# Reading a nanobody interface on an Eggerthellaceae toxin

The binder covers a patch of β-sheet on a toxin from Eggerthellaceae (possibly one domain of it), along with the neighbouring loops and helices. The surface mixes hydrophobic, polar and charged side chains.

Target: MDRVEVNPRIARRHPEIRADDVLHAWRNAIMLVERSADEAPDSLLVAVGFDSRGRLLEMVAVSTGIDSVHVFHAMTPPSKKTMKEMRWVR

Starting nanobody: QVQLQESGGGLVQPGGSLRLSCAASGSISSALALGWYRQAPGKQRELVAAIFSGGYTLYADSVKGRFTISRDNAKNTVYLQMNSLKPEDTAVYYCTAYFERDKGLYWGQGTQVTVSS

Co-folded model of the target and the binder:
Amino acid sequence: MDRVEVNPRIARRHPEIRADDVLHAWRNAIMLVERSADEAPDSLLVAVGFDSRGRLLEMVAVSTGIDSVHVFHAMTPPSKKTMKEMRWVR
Amino acid sequence: QVQLQESGGGLVQPGGSLRLSCAASGSISSALALGWYRQAPGKQRELVAAIFSGGYTLYADSVKGRFTISRDNAKNTVYLQMNSLKPEDTAVYYCTAYFERDKGLYWGQGTQVTVSS
Repeated sequence: MDRVEVNPRIARRHPEIRADDVLHAWRNAIMLVERSADEAPDSLLVAVGFDSRGRLLEMVAVSTGIDSVHVFHAMTPPSKKTMKEMRWVR
Repeated sequence: QVQLQESGGGLVQPGGSLRLSCAASGSISSALALGWYRQAPGKQRELVAAIFSGGYTLYADSVKGRFTISRDNAKNTVYLQMNSLKPEDTAVYYCTAYFERDKGLYWGQGTQVTVSS
């Protein structure tokens, strides 16, 4: 069972992005990658997905369990760095 | 570029307490997330606690009520107060920080916590 918790700071910092926009984009992500520094363990999940309003969101989360994540950052449009690293734009 | 250094680990008896500190070489005031992870031998690394900009905190279920994360922006330091320690808390504990500008997670070198009688 997938559990996705959305940090309330996202909507407060980015009022154009609501929690349900993030939930939709996460559950329908077109890219999901784990980021780690050299010699460091895996720690972050970075996802790109379309929300229910057709916007492309970049999202950052931490894993909180086997099937659970806490999304603490989201932005639209995704950063140029994220788009370049993913090689895909939709 | 931020460097993180943990301290405060050690050997403690079950039921004891430890306070971990994580000193940062630069300002942590702009961090979107600060956190503690742990890894026991043969196990996957797991999130223990996180504190986010705006003050929201998050804890693993196994440590809720026993551990408290905090930050002191003036000292560029993140803390993990660990109470009622159990042998299952034995692990290397890593401090982490995420900054939006850098789009990357910084990690400390880790500090060993051993809970044994």

Structures and outcomes here are all computed, so experiments might tell a different story. Numbering is sequential along each chain and follows no antibody scheme. Substitutions are always in the binder, and "the parent" means the best design so far.

## Trial 1: F52L, Y56R, Y98R, K103Q

Binder F52 rests on target H70 and F72, Y56 on target N7, P8 and H70 with a hydrogen bond to E5, and Y98 on target L44, V60 and F72. K103 pairs with target E58 and touches K81. Applied to the parent, these substitutions are predicted to disfavor binding. No reliable pose emerges. Losing three aromatics, with a charge placed against hydrophobic residues, is a plausible cause.

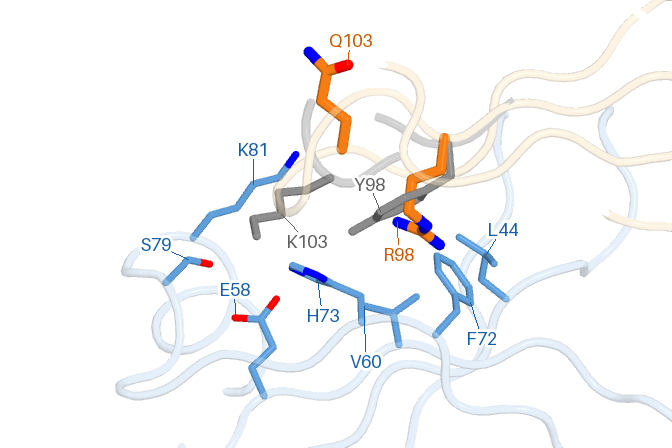
Y98R and K103Q overlaid on the parent's pose near target L44, E58, F72 and K81, with old side chains gray, new ones orange and target residues blue. Here and below, any dashes link polar atoms that lie close in one sampled model; some don't hold up in repeat predictions, and the text doesn't count them.

## Trial 2: S53E

S53, in CDR2, hydrogen-bonds to target R9. Relative to the parent, S53E is likely to be highly beneficial for binding. The glutamate forms a salt bridge with R9 and lies against both it and target R13. A longer, negative side chain presumably suits these two helix arginines. S53E is carried forward.

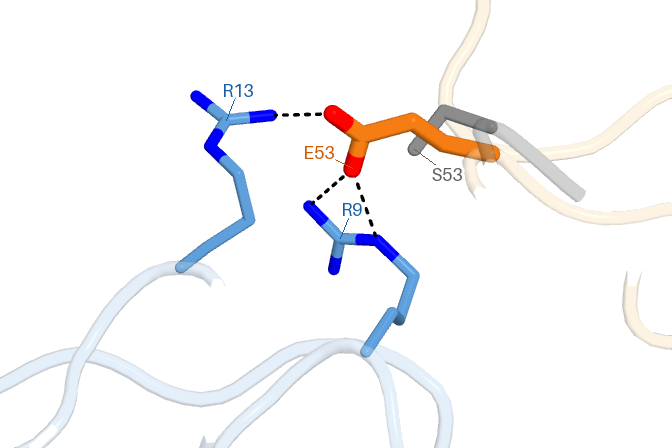
S53E with target R9 and R13.

## Trial 3: A33S, F52A, K103N, L105A

Binder A33 touches target F72, F52 touches H70 and F72, K103 touches S79, and L105 touches L44. Versus the parent, the variant is predicted to bind about equally well. However, it sits differently, with S33 on target F50, A52 on target W88 and A105 on target G54. The tie therefore says little about trimming these side chains at the original site, and the parent stays.

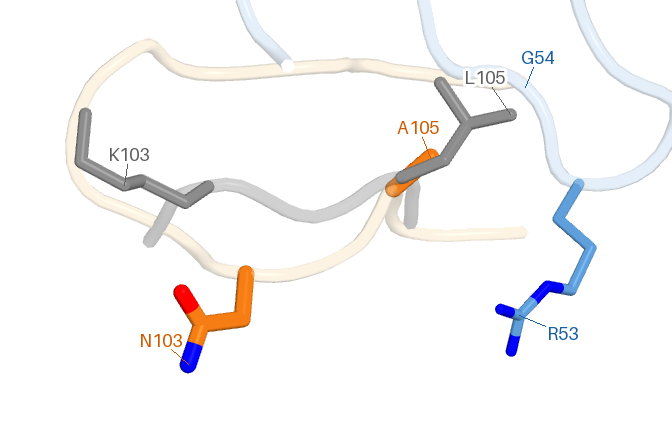
L105A and K103N near target R53 and G54, with the old binder overlaid on the variant's pose.

## Trial 4: K103L

K103, in CDR3, lies against target S79. Applied to the parent, K103L is predicted to weaken binding. The leucine meets target K81 and binder Y37 gains a hydrogen bond to the backbone of target S43, but binder Y56 loses target H70 and binder E100 loses its hydrogen bond to target H73. Those indirect losses may outweigh the gains.

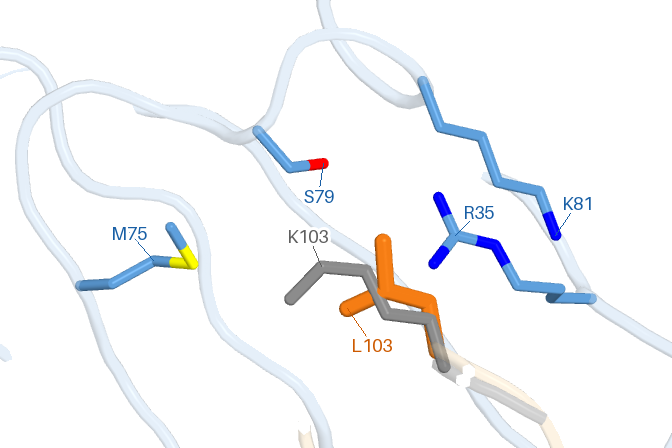
K103L with target R35, M75, S79 and K81.

## Trial 5: E53G

Binder E53 contacts target R9 and R13, with a salt bridge to R9. E53G is likely to be severely detrimental to binding relative to the parent. The variant has no dependable pose. Glycine removes the charge and packing together, which suggests that this side chain anchors the binder.

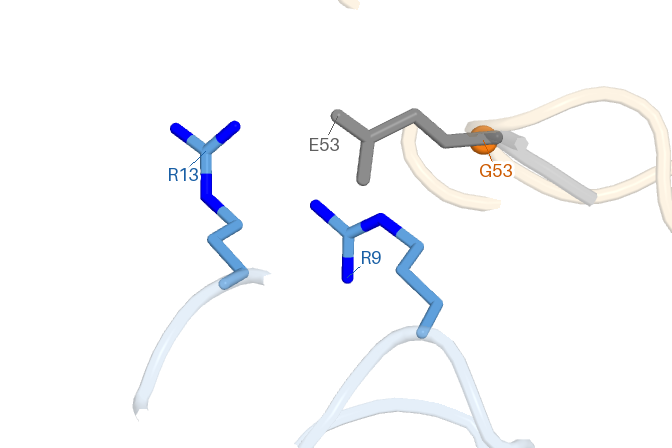
E53G with target R9 and R13.

## Trial 6: F52I, L58S, Y98F, L105Y

These binder residues line the sheet and its edge: F52 on target H70 and F72, L58 on T64 and H70, Y98 on L44, V60 and F72, and L105 on L44. Versus the parent, the combination is expected to bind far worse. Its placement is uncertain. Thinner packing around target H70 could be responsible, but no one substitution can be blamed.

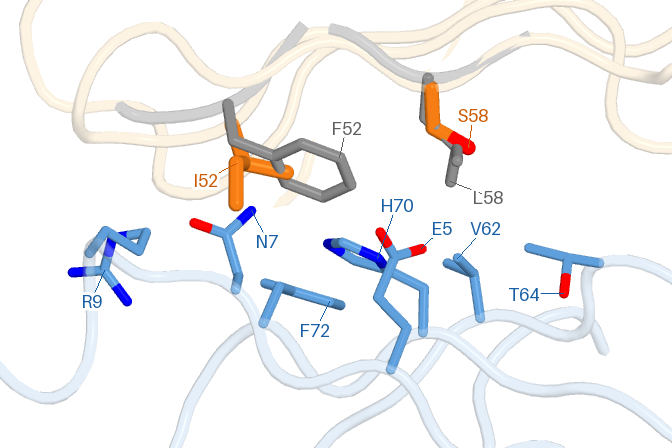
F52I and L58S overlaid on the parent's pose near target T64, H70 and F72.

## Trial 7: E53S, F99L, K103L, L105Y

Binder E53 pairs with target R9, K103 touches S79 and L105 touches L44, while F99 has no lasting contact. Applied to the parent, the set strongly disfavors predicted binding. S53 still touches R9 without the salt bridge, L99 stays free, L103 only grazes the target and Y105 keeps L44. Binder E100 trades target H73 for a salt bridge with R13. Undoing the substitution from trial 2 is the likeliest cost.

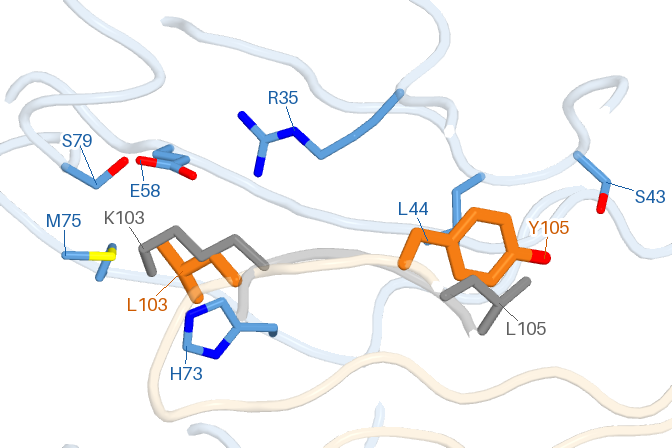
K103L and L105Y with target R35, L44, E58 and S79.

## Trial 8: A33M, Y56T

A33, in CDR1, touches target F72. Y56, in CDR2, hydrogen-bonds to target E5 and covers N7, P8 and H70. The pair is likely, relative to the parent, to benefit binding. M33 reaches target V62 as well as F72, while T56 hydrogen-bonds to N7 and keeps P8. Methionine may fill spare room over the sheet, though the new hydrogen bond could matter as much. Both are carried forward.

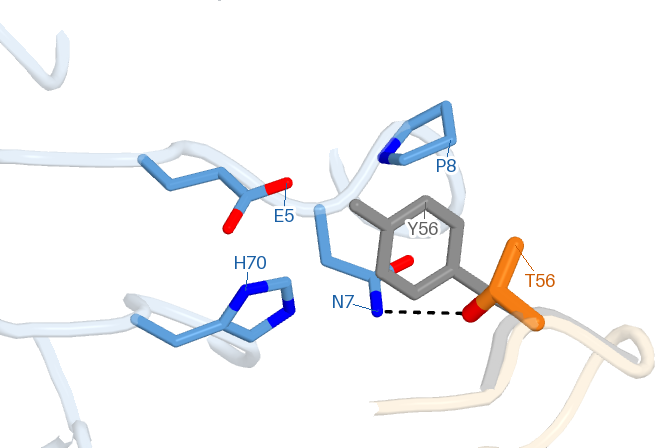
Y56T with target E5, N7, P8 and H70.

## Trial 9: M33F, E53L

Binder M33 sits on target V62 and F72, and E53 now forms salt bridges with both R9 and R13. Versus the parent, this variant is predicted to bind much worse. F33 adds target L44, and L53 keeps packing and a backbone hydrogen bond with R9, but both of its salt bridges are gone. Extra hydrophobic contact apparently cannot replace the charge, though F33 may carry its own cost.

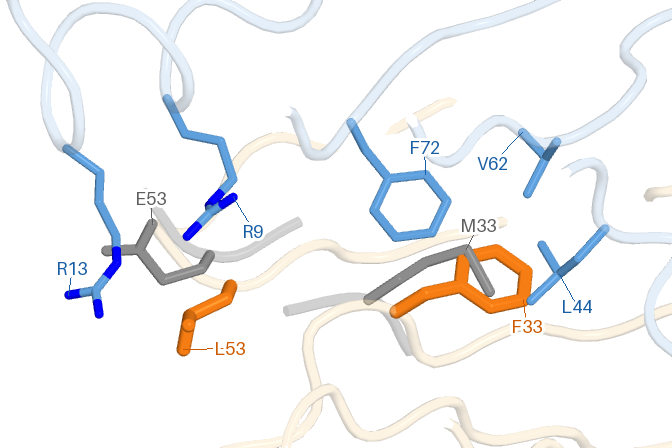
M33F and E53L with target R9, R13, L44, V62 and F72.

## Trial 10: F52H, L58I, E100Y, L105I

Binder F52 and L58 share target H70 and touch F72 and T64 respectively. E100 hydrogen-bonds to target H73, and L105 rests on L44. Applied to the parent, these changes are modelled as strongly disfavoring binding. No convincing pose remains to explain why. A more polar ring, two β-branched side chains and a lost acid are all candidates.

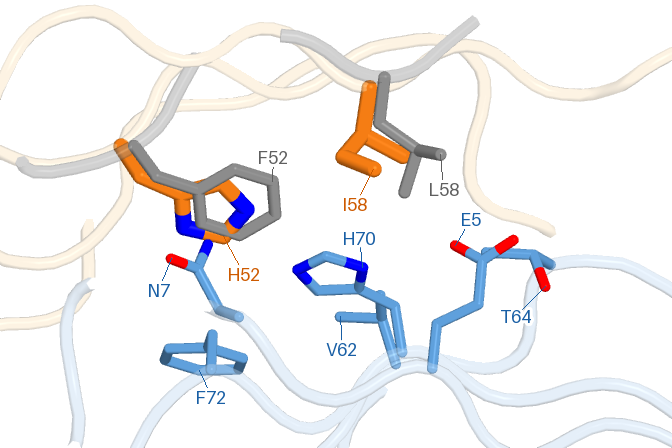
F52H and L58I with target V62, T64, H70 and F72.

## Trial 11: L58H, L105Y

Binder L58 spans target T64 and H70, and L105 contacts L44. Relative to the parent, the pair is likely detrimental to binding. Y105 retains L44, but H58 holds only T64, and binder M33 slips off target V62. Poorer coverage of the sheet may be the reason.

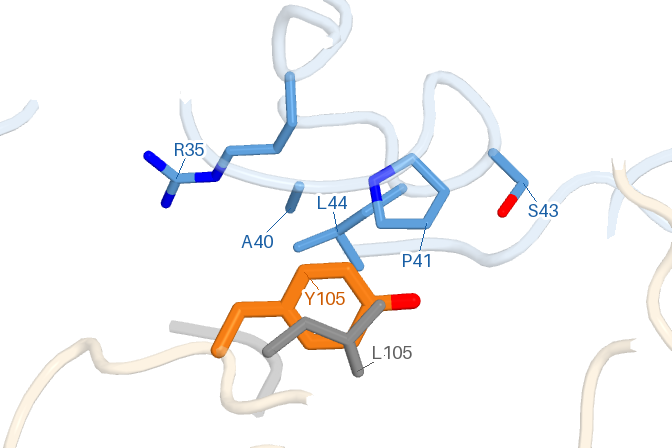
L105Y with target R35, P41, S43 and L44.

## Trial 12: K103L

K103 still touches target S79, but the parent now carries M33 and T56. Versus this parent, K103L is predicted to bind about as well. L103 makes a backbone hydrogen bond to target K81. Binder Y98 gains a hydrogen bond to target R35 and E100 a salt bridge with R13, while M33 loses V62. The contrast with trial 4 suggests that the effect depends on the surrounding sequence. The parent stays.

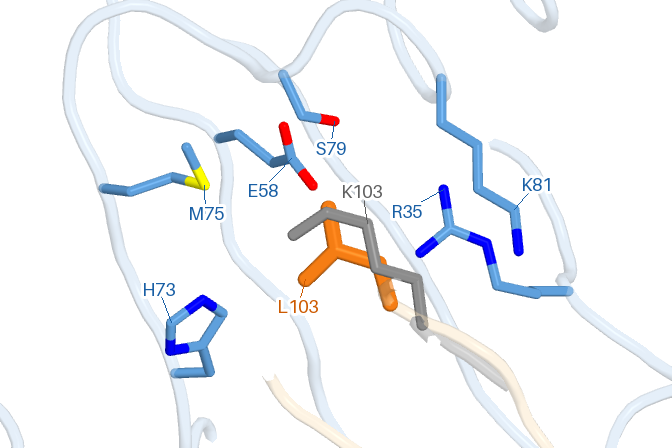
K103L with target R35, E58, S79 and K81.

## Trial 13: T56S, F99L, K103L, G104S

Binder T56 hydrogen-bonds to target N7 and touches P8, and K103 touches S79. F99 and G104 make no lasting contact. Applied to the parent, the set is predicted to favor binding. S56 keeps the N7 bond and L99 remains free. Both S104 and the L103 backbone hydrogen-bond to target K81, and binder Y98 bonds to target R35. K103L alone was neutral, so the other changes probably contribute, perhaps through the added K81 bond. All four are carried forward.

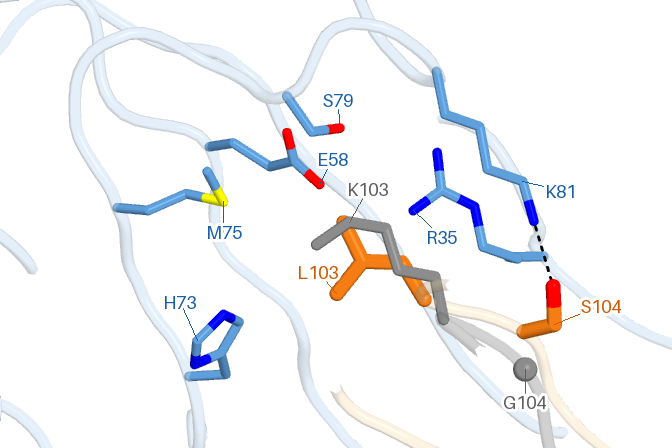
K103L and G104S with target R35, M75, S79 and K81.

## Trial 14: E53S, G54K

Binder E53 holds target R9 and R13 through salt bridges, and G54 just brushes R12. The pair is likely to be very detrimental to binding relative to the parent. S53 offers only a hydrogen bond to R9, and K54 lies against that same arginine. Removing an acid and adding a base beside three arginines probably turns attraction into repulsion.

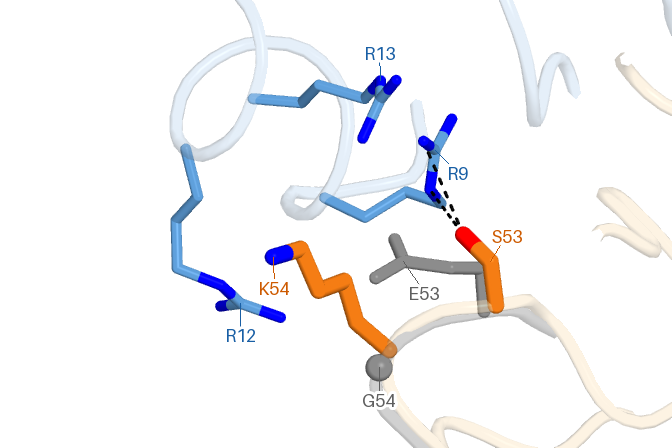
E53S and G54K with target R9, R12 and R13.

## Trial 15: L58H

Binder L58 lies across target T64 and H70. Versus the parent, L58H is expected to bind worse. As in trial 11, histidine keeps T64 and loses H70, and here binder Y98 also loses its hydrogen bond to target R35. With the substitution isolated, leucine appears to fit this spot better than the flat, polar ring.

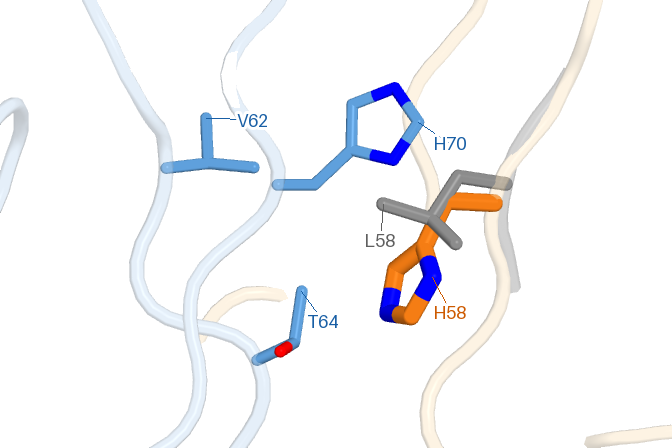
L58H with target V62, T64 and H70.

## Trial 16: E53N, S56Y, L103G, L105R

Binder E53 pairs with target R9 and R13, S56 bonds to N7, the L103 backbone bonds to K81, and L105 touches L44. Applied to the parent, these substitutions sharply reduce predicted binding. N53 and G103 make backbone hydrogen bonds to target R12 and R35 respectively, Y56 covers N7, P8 and H70, and R105 gains a salt bridge with target D42. That bridge seemingly cannot offset losing those at position 53, along with the framework contacts of binder Y37 and L47.

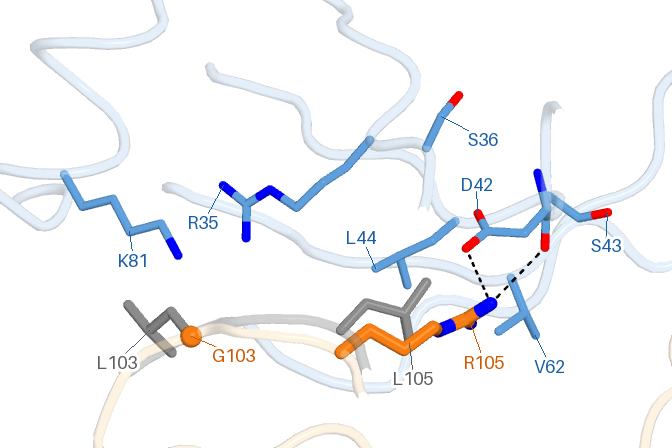
L105R and L103G with target R35, D42, L44 and K81.

## Trial 17: E53L, L58P, L103Y, S104E

Binder E53 engages target R9 and R13, L58 covers T64 and H70, and L103 and S104 both bond to K81. Relative to the parent, the set is likely to harm binding greatly. The binder has no well-defined placement. Losing the acid at 53 fits earlier results, and proline may distort the binder's strand, so the CDR3 changes cannot be judged separately.

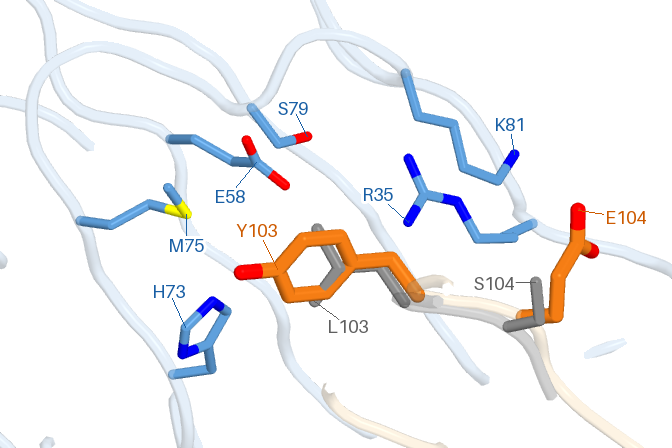
L103Y and S104E with target R35, M75, S79 and K81.

## Trial 18: Y98H, S104N

Binder Y98 hydrogen-bonds to target R35 and lies against R35, L44, V60 and F72, while S104 bonds to K81. Versus the parent, the variant is predicted to bind far worse. Both new residues keep those hydrogen bonds, but H98 no longer reaches V60 and binder L103 loses its backbone bond to K81. A smaller, more polar ring may underfill the hydrophobic patch, though S104N could share the blame.

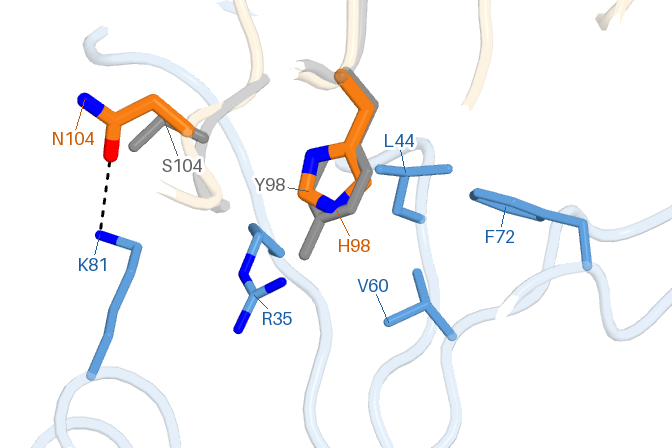
Y98H and S104N with target R35, L44, V60, F72 and K81.

## Trial 19: L32E, D102E

Binder L32 rests on target F72 and H73, and D102 grazes K81. Applied to the parent, the pair is predicted to disfavor binding. E32 keeps both contacts and adds a salt bridge with target R9 and a hydrogen bond to H73, while E102 makes no lasting contact. The backbone bond of binder E53 shifts from target R9 to R12. These contacts do not readily explain the loss, although burying a charge beside F72 may be costly.

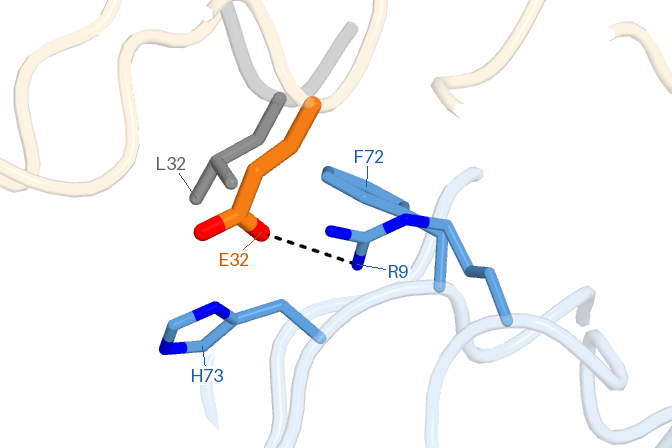
L32E with target R9, F72 and H73.

## What this target wants from a binder

The best design is the one from trial 13, with A33M, S53E, Y56S, F99L, K103L and G104S relative to the start. It is predicted to bind far better than the starting nanobody, and its interface is modelled with confidence.

Final nanobody: QVQLQESGGGLVQPGGSLRLSCAASGSISSALMLGWYRQAPGKQRELVAAIFEGGSTLYADSVKGRFTISRDNAKNTVYLQMNSLKPEDTAVYYCTAYLERDLSLYWGQGTQVTVSS

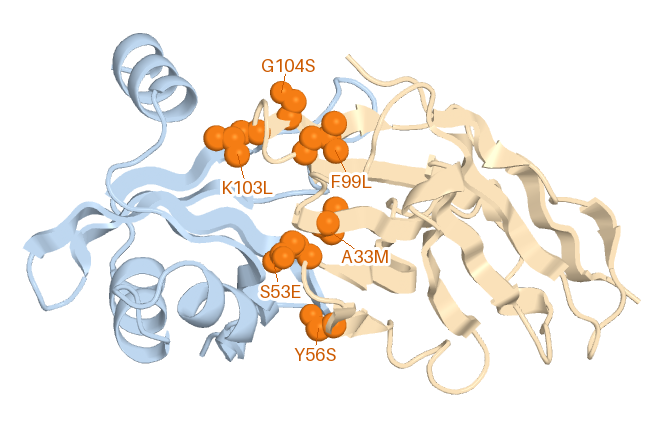
The final complex, with the target pale blue, the binder pale orange and side chains that differ from the start as orange spheres.

Above all, the predictions favor glutamate at binder position 53, facing target R9 and R13. Every variant that replaces it fares far worse.

Over the sheet, they favor hydrophobic coverage: binder L32, M33, F52 and Y98 around target F72, L58 across T64 and H70, and L105 on L44. Leucine over histidine at 58 is shown directly, while the other preferences rest on combined substitutions. Framework residues Y37, R45, L47 and W107 complete the surface, and none was varied.

At the edges, the favored design uses small hydrogen-bonding side chains, with binder S56 on target N7 and S104 on K81, while E100 adds a salt bridge to R13. Leucine at 103 bonds through its backbone and shows no benefit alone.

The predictions argue against removing the acid at 53 and, less directly, against a base at 54, a charge at 32, or smaller or more polar replacements at 52 and 98. An added salt bridge is not enough to expect tighter binding, particularly when it comes at the expense of hydrophobic packing.